# Minibinder mutations against a bacterial acyl carrier protein

Target, a bacterial acyl carrier protein: MPTSTELQLQQLVAAKLKVGPERVPLDQSLMDDLGLDSFDVMSVILEIEEAFAPATLSDEAAQELKTLREVAAYIDEQLANQTDLTGF

Starting design, a 92-residue minibinder: SKRPSQMNPAELRQERRDSRAFHRIMTPRYKAALAEAERALAAHLASPEAGSPGGLVRERDLRRDVSMKRRFIELFDVFPGALQREIQRLLQ

Structure prediction before any mutation:
């Protein structure tokens, strides 16, 4: 069952893949398996950073994260860390 | 479009050259677009409307545009590098 973050990522990518959000694969590579080019991926990253502000993908993460499940896990970790700082 | 893993060495070298050329050609265009957005923000902040309610909304939108363009350029630098490194790995 997709997490809340995974569901939101599916919605962001759905238009680019021309499928319903629930059919967006979480475990396939956006570039290697789903055929998104680097501009599509950069566009997705920008939308993610806007939707999940203040979470951002580091340059290393942007290069290394291939699937939406990996991106969602990274976002959840970022948001959990920021909540800890805010809760101080 | 053909994935790097599906390319022979000659195709990989050509793709690396094309990727480097594209990055070199497009970087100044994206930087010029950022500079234009920065000038638009600066002009707005210097204008009589800057403190008005509509001016604050416009300021927010202009700052968002600058921020998005800066971030895009950062990502553009990262993704061409990542592609070039993957091609280099496959050529080894």
């Amino acid at each position: 069952m997709p997490t809340s973050t995974e569901l939101q990522l599916q919605q962001l990518v759905a238009a680019k893949l021309k499928v319903g959000p629930e059919r967006v694969p979480l475990d396939q590579s956006l570039m290697d398996d789903l055929g998104l080019d680097s501009f599509d991926v950069m566009s997705v990253i920008l939308e993610i950073e806007e939707a999940f502000a203040p979470a951002t993908l580091s340059d290393e993460a942007a290069q290394e994260l291939k699937t939406l499940r990996e991106v969602a896990a990274y976002i959840d970790e970022q948001l959990a860390n920021q909540t800890d700082l805010t809760g101080f | 479009s053909k994935r790097p893993s599906q390319m022979n060495p000659a195709e990989l070298r050509q793709e690396r050259r094309d990727s480097r050329a594209f990055h070199r050609i497009m970087t100044p265009r994206y930087k010029a677009a950022l500079a234009e957005a920065e000038r638009a923000l600066a002009a707005h902040l210097a204008s009589p409307e800057a403190g008005s309610p509509g001016g604050l909304v416009r300021e927010r939108d202009l700052r968002r545009d600058v921020s998005m363009k800066r971030r895009f350029i950062e990502l553009f630098d990262v993704f061409p590098g990542a592609l070039q490194r993957e091609i280099q790995r496959l050529l080894q």

The site is mostly helical. Target residues F39, V41, M42, I45, L46 and A62 form a hydrophobic patch, flanked by the acidic D32, E49, E50 and D59 and the polar Q63. The binder covers the patch with F72, L75, F76 and F79 from helix 2, plus F22 from helix 1. Around the rim, binder R64 pairs with target E50, R71 with E49 and D59, and the loop residue R3 touches D32.

All structures here are computed, so every effect on binding is a prediction, not a measurement. Mutated positions always belong to the binder.

## Round 1: R71T and L75W

Changing R to T at position 71 and L to W at position 75 ranks worse than the starting design, which remains the running best. The variant has no reliable placement on the target. Threonine cannot reproduce R71's salt bridges and is probably too short for its hydrogen bond to the backbone of target L57. Tryptophan may crowd the space L75 fills against target M42, I45 and L46.

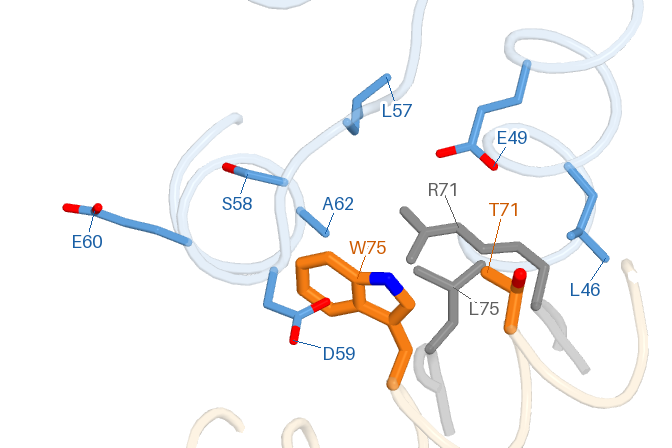
L75W and R71T laid onto the earlier pose near target L46, E49 and D59, with old side chains gray, new ones orange and target residues blue. In every panel, a dashed line is a polar contact in that particular model; the text goes by what most predictions agree on, which may be fewer bonds.

## Round 2: S5W and S67H

The pair S to W at position 5 and S to H at position 67 is predicted to stabilize the complex, and becomes the running best. Neither serine has a lasting target contact, nor does H67 in helix 2. In the loop, W5 brushes target D32, and nearby binder R3 gains a salt bridge to that aspartate. A better-seated loop is a plausible explanation, though the two mutations are not separated.

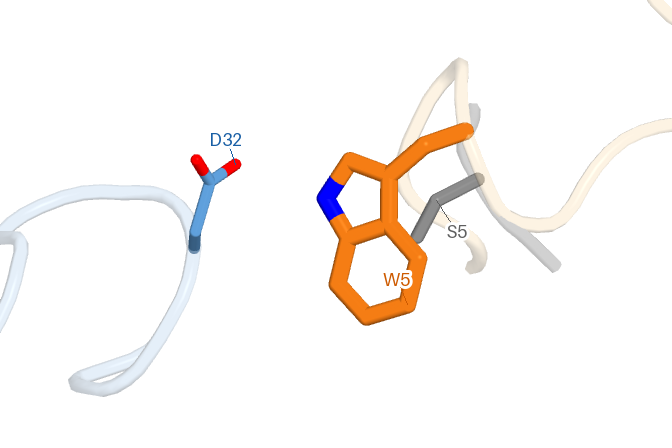
S5W beside target D32.

## Round 3: F72L and R85K

With F to L at position 72 and R to K at position 85, the design ranks far worse, and the running best stands. No dependable binding mode emerges. F72 lies across target F39, M42 and L46, a surface that the smaller leucine may cover poorly. Lysine keeps the charge of R85 but may miss its hydrogen bond to target Q63.

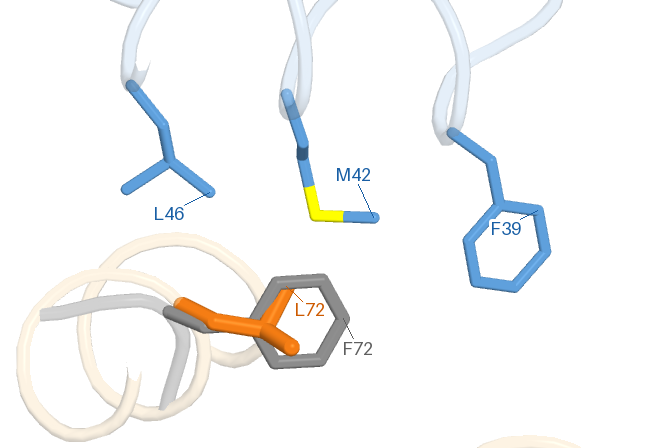
F72L with target F39, M42 and L46.

## Round 4: R20Q and E74Q

Replacing R with Q at position 20 and E with Q at position 74 is predicted to be tolerated, with essentially no change in rank, and is not carried forward. These positions, in helices 1 and 2 respectively, make no persistent target contact before or after, which fits the neutral result.

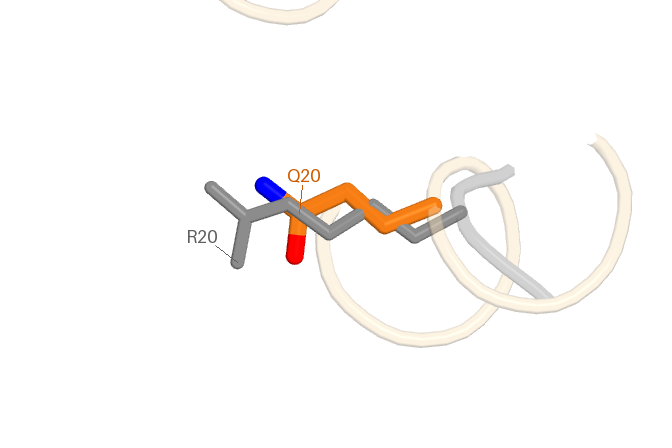
R20Q, with no target residue close enough to draw.

## Round 5: F72Y and F79Y

Mutating F to Y at both positions 72 and 79 is predicted to be highly damaging and is discarded. The model cannot place this variant convincingly. Both phenylalanines sit on the hydrophobic patch, with F79 against target V41, M42, I45 and A62. Burying a hydroxyl without a hydrogen-bond partner is costly, which may be the problem at either position.

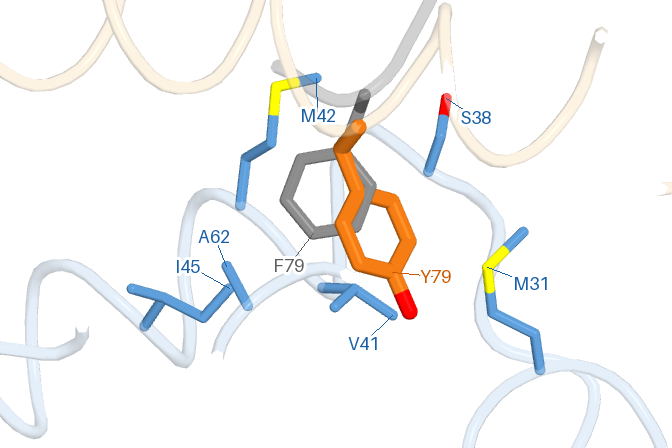
F79Y among target V41, M42, I45 and A62.

## Round 6: R20Q and P80F

Combining R to Q at position 20 with P to F at position 80 ranks far better, and both join the running best. Neither position holds a target contact before or after. Elsewhere, binder W5 gains a hydrogen bond to target D32, while F72 loses contact with M42.

These shifts do not readily explain so large a gain. Proline lacks a backbone NH, so removing it may steady helix 2 beside F79. The neutral showing of R20Q in round 4 also hints at position 80, but P80F is never tested alone.

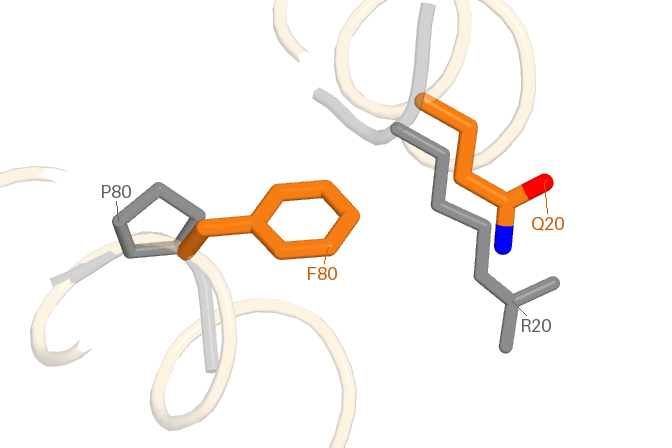
R20Q and P80F, with no target residue close enough to draw.

## Round 7: Y30I and M68Y

The variant with Y to I at position 30 and M to Y at position 68 is expected to be a weaker binder and is set aside. In helix 1, I30 loses the marginal contact Y30 has with target F39. In helix 2, Y68 rests on target L46 as methionine does. Binder R71 and F72 even add contacts with E49 and M42, so the contacts leave the decline largely unexplained.

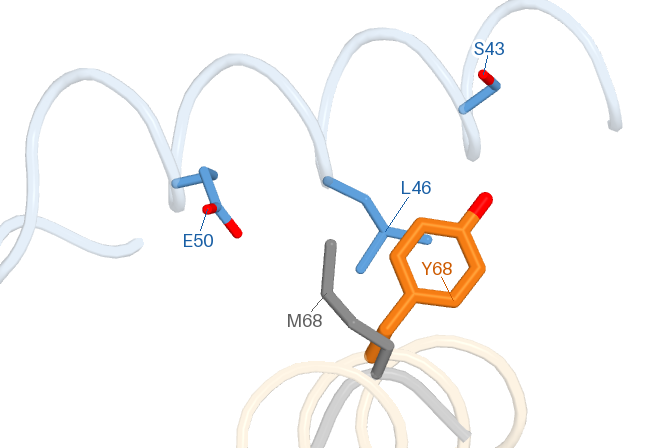
M68Y near target S43, L46 and E50.

## Round 8: R3F and F76Y

Substituting R with F at position 3 and F with Y at position 76 is predicted to destabilize the complex severely, leaving the running best unchanged. F3 still touches target M31 but gives up the salt bridge to D32, and binder W5 loses its hydrogen bond there too. Y76 keeps the contacts with target F39 and M42. Loss of the D32 anchor is the more visible cause, although the new hydroxyl could contribute.

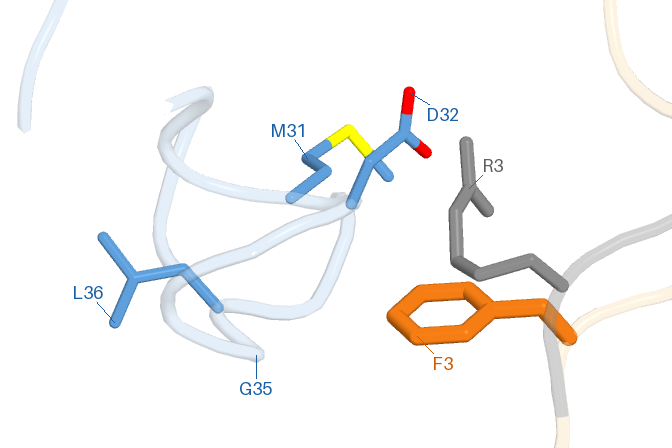
R3F near target M31 and D32.

## Round 9: R71M and L75K

R to M at position 71, together with L to K at position 75, ranks far worse and is dropped. Its position on the target is uncertain. Methionine could preserve R71's contact with target L46, but not the salt bridge to E49 or the hydrogen bond to L57. Lysine would bring a charge in among target M42, I45 and L46, where leucine suits the nonpolar surroundings.

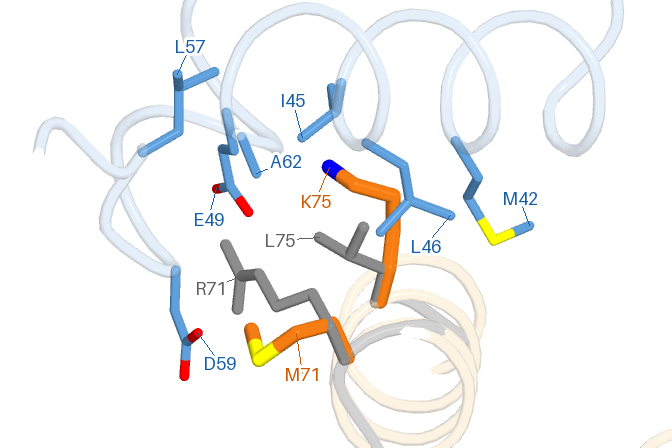
L75K and R71M laid onto the earlier pose near target M42, I45, L46 and E49.

## Round 10: R3I and R71M

A much weaker binder is expected from R to I at position 3 with R to M at position 71, and neither is kept. The model finds no trustworthy arrangement of the complex. The two arginines pair with target D32 and E49 respectively, so hydrophobic replacements probably leave both acids without their partners.

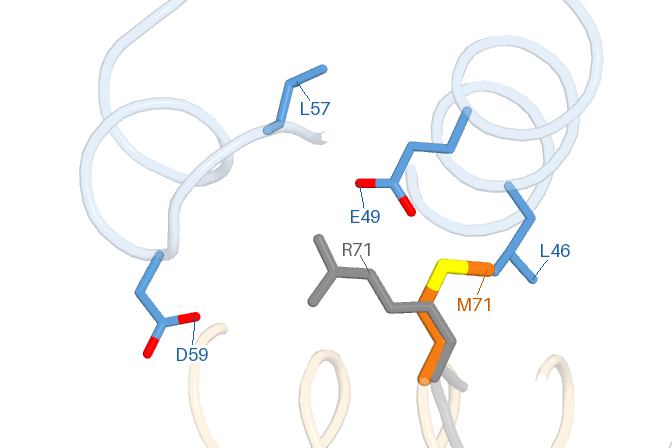
R71M laid onto the earlier pose near target L46, E49, L57 and D59.

## Round 11: T27S and M68R

Changing T to S at position 27 and M to R at position 68 ranks about level with the running best, which stays in place. Position 27, in helix 1, has no regular target contact with either side chain. R68 trades methionine's hydrophobic contact with target L46 for a salt bridge to E50, and the two may be of similar value.

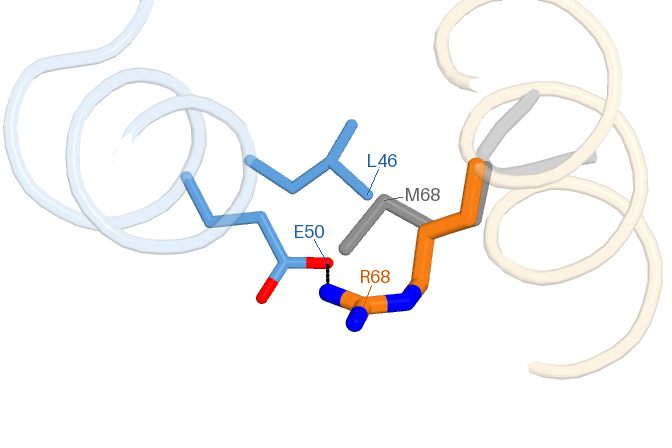
M68R with target L46 and E50.

## Round 12: R3S and M68F

Mutating R to S at position 3 and M to F at position 68 is predicted to be very damaging, so the running best holds. The short serine only grazes target D32, and both the salt bridge and binder W5's hydrogen bond disappear. F68 leans on target E50 instead of L46, a poorer chemical match for a nonpolar ring. Added contacts from binder F72 to M42 and F79 to S38 apparently do not compensate.

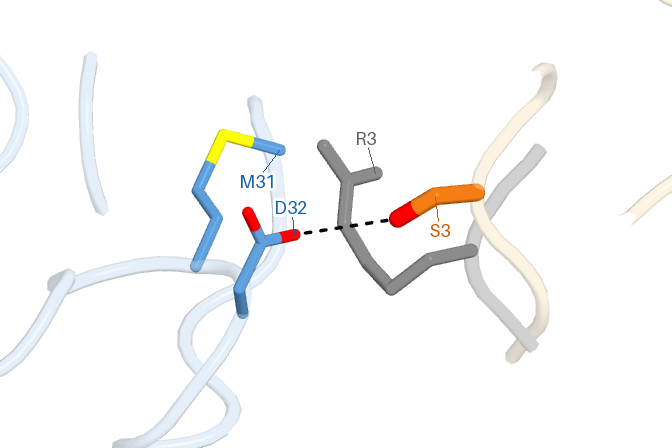
R3S near target M31 and D32.

## Round 13: R71Q and A82L

With R to Q at position 71 and A to L at position 82, the design ranks far worse and is not retained. No credible docking is found. Glutamine can donate hydrogen bonds but is shorter than arginine and has no charge to offer target E49. Leucine may be too bulky where A82 meets target Q63.

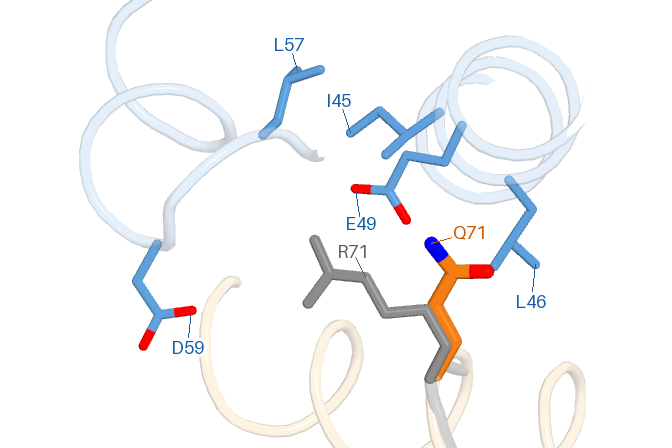
R71Q laid onto the earlier pose near target L46, E49, L57 and D59.

## Round 14: R71I and F72Y

The combination of R to I at position 71 and F to Y at position 72 is predicted to destabilize the complex greatly and is discarded. The modeled placement is unreliable. Isoleucine cannot make R71's polar links to target E49 and L57, while tyrosine adds a hydroxyl to the ring that meets F39 and L46. Either could be responsible.

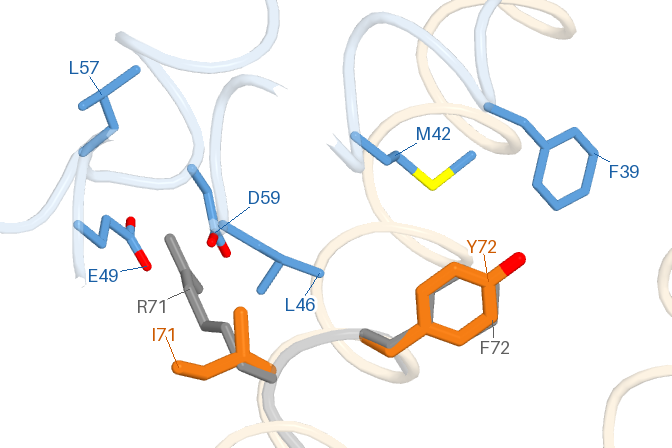
R71I and F72Y laid onto the earlier pose near target F39, L46, E49 and L57.

## Round 15: F76W and V78I

Exchanging F for W at position 76 and V for I at position 78 ranks worse, and the running best remains. W76 still lies against target F39 and M42, I78 against D59 and Q63, and binder F72 regains M42. The contacts show no clear cause, though the larger side chains may fit less comfortably.

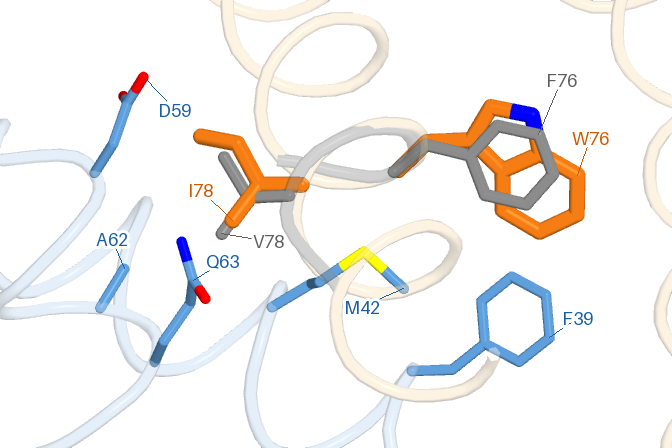
V78I and F76W near target F39, M42, D59 and Q63.

## Round 16: R71H and F76W

R to H at position 71 with F to W at position 76 is expected to give a far weaker binder and is not adopted. H71 touches target L46 and hydrogen bonds to E49, but the salt bridge and the link to L57 are gone. W76 keeps its contacts with F39 and M42.

Binder F72 and F79 gain contacts with M42 and M31, but W5 loses its bond to D32, F79 leaves A62 and A82 leaves Q63. Binder E74 also comes close to the like-charged target D59. F76W accompanies a milder decline in round 15, suggesting that losing R71 adds to the cost.

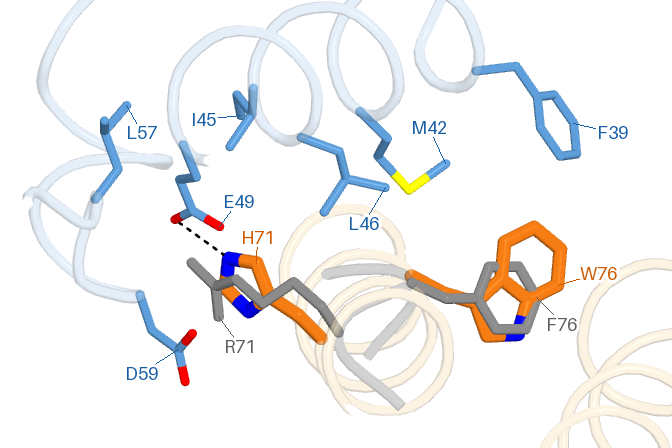
R71H and F76W near target F39, M42, L46 and E49.

## The final design

The best design overall comes from round 6. It carries S5W, R20Q, S67H and P80F, ranks far better than the start, and has a confidently predicted interface.

Final sequence: SKRPWQMNPAELRQERRDSQAFHRIMTPRYKAALAEAERALAAHLASPEAGSPGGLVRERDLRRDVHMKRRFIELFDVFFGALQREIQRLLQ

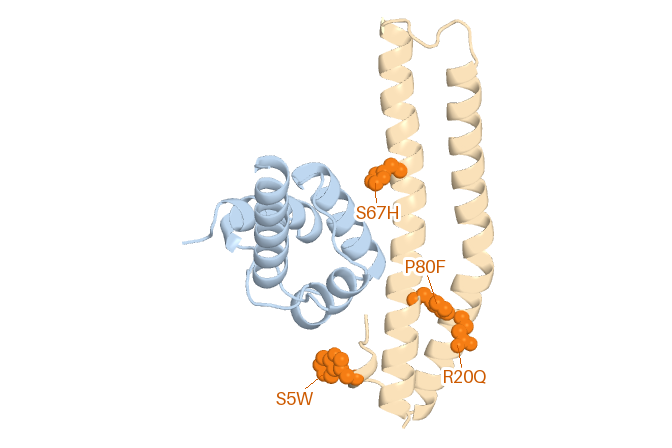
The final complex, with the target pale blue, the binder pale orange and side chains that differ from the start as orange spheres.

## What the target wants from a binder

The predictions favor a hydrophobic helical face with arginines at its rim. Binder F72, L75, F76 and F79, supported by F22, cover the patch around target F39, M42, I45 and L46. Every variant that adds a hydroxyl, a charge or bulk at those four helix 2 positions, or shrinks F72, ranks worse, although each also carries a second mutation.

At the rim, the models favor R71 for target E49 and the L57 backbone, and R3 with W5 for D32. No variant replacing either arginine holds its rank, whether the substitute is polar or hydrophobic. Binder R64 pairs with target E50, while V78, A82 and R85 meet Q63. Position 68 appears to accept a long, flexible methionine or arginine, whereas both variants with an aromatic ring there rank worse.

The predicted gains come from leaving the core side chains intact and mutating positions that start with no steady target contact. The favored design has a tryptophan in the loop near target D32 and no proline at position 80 in helix 2.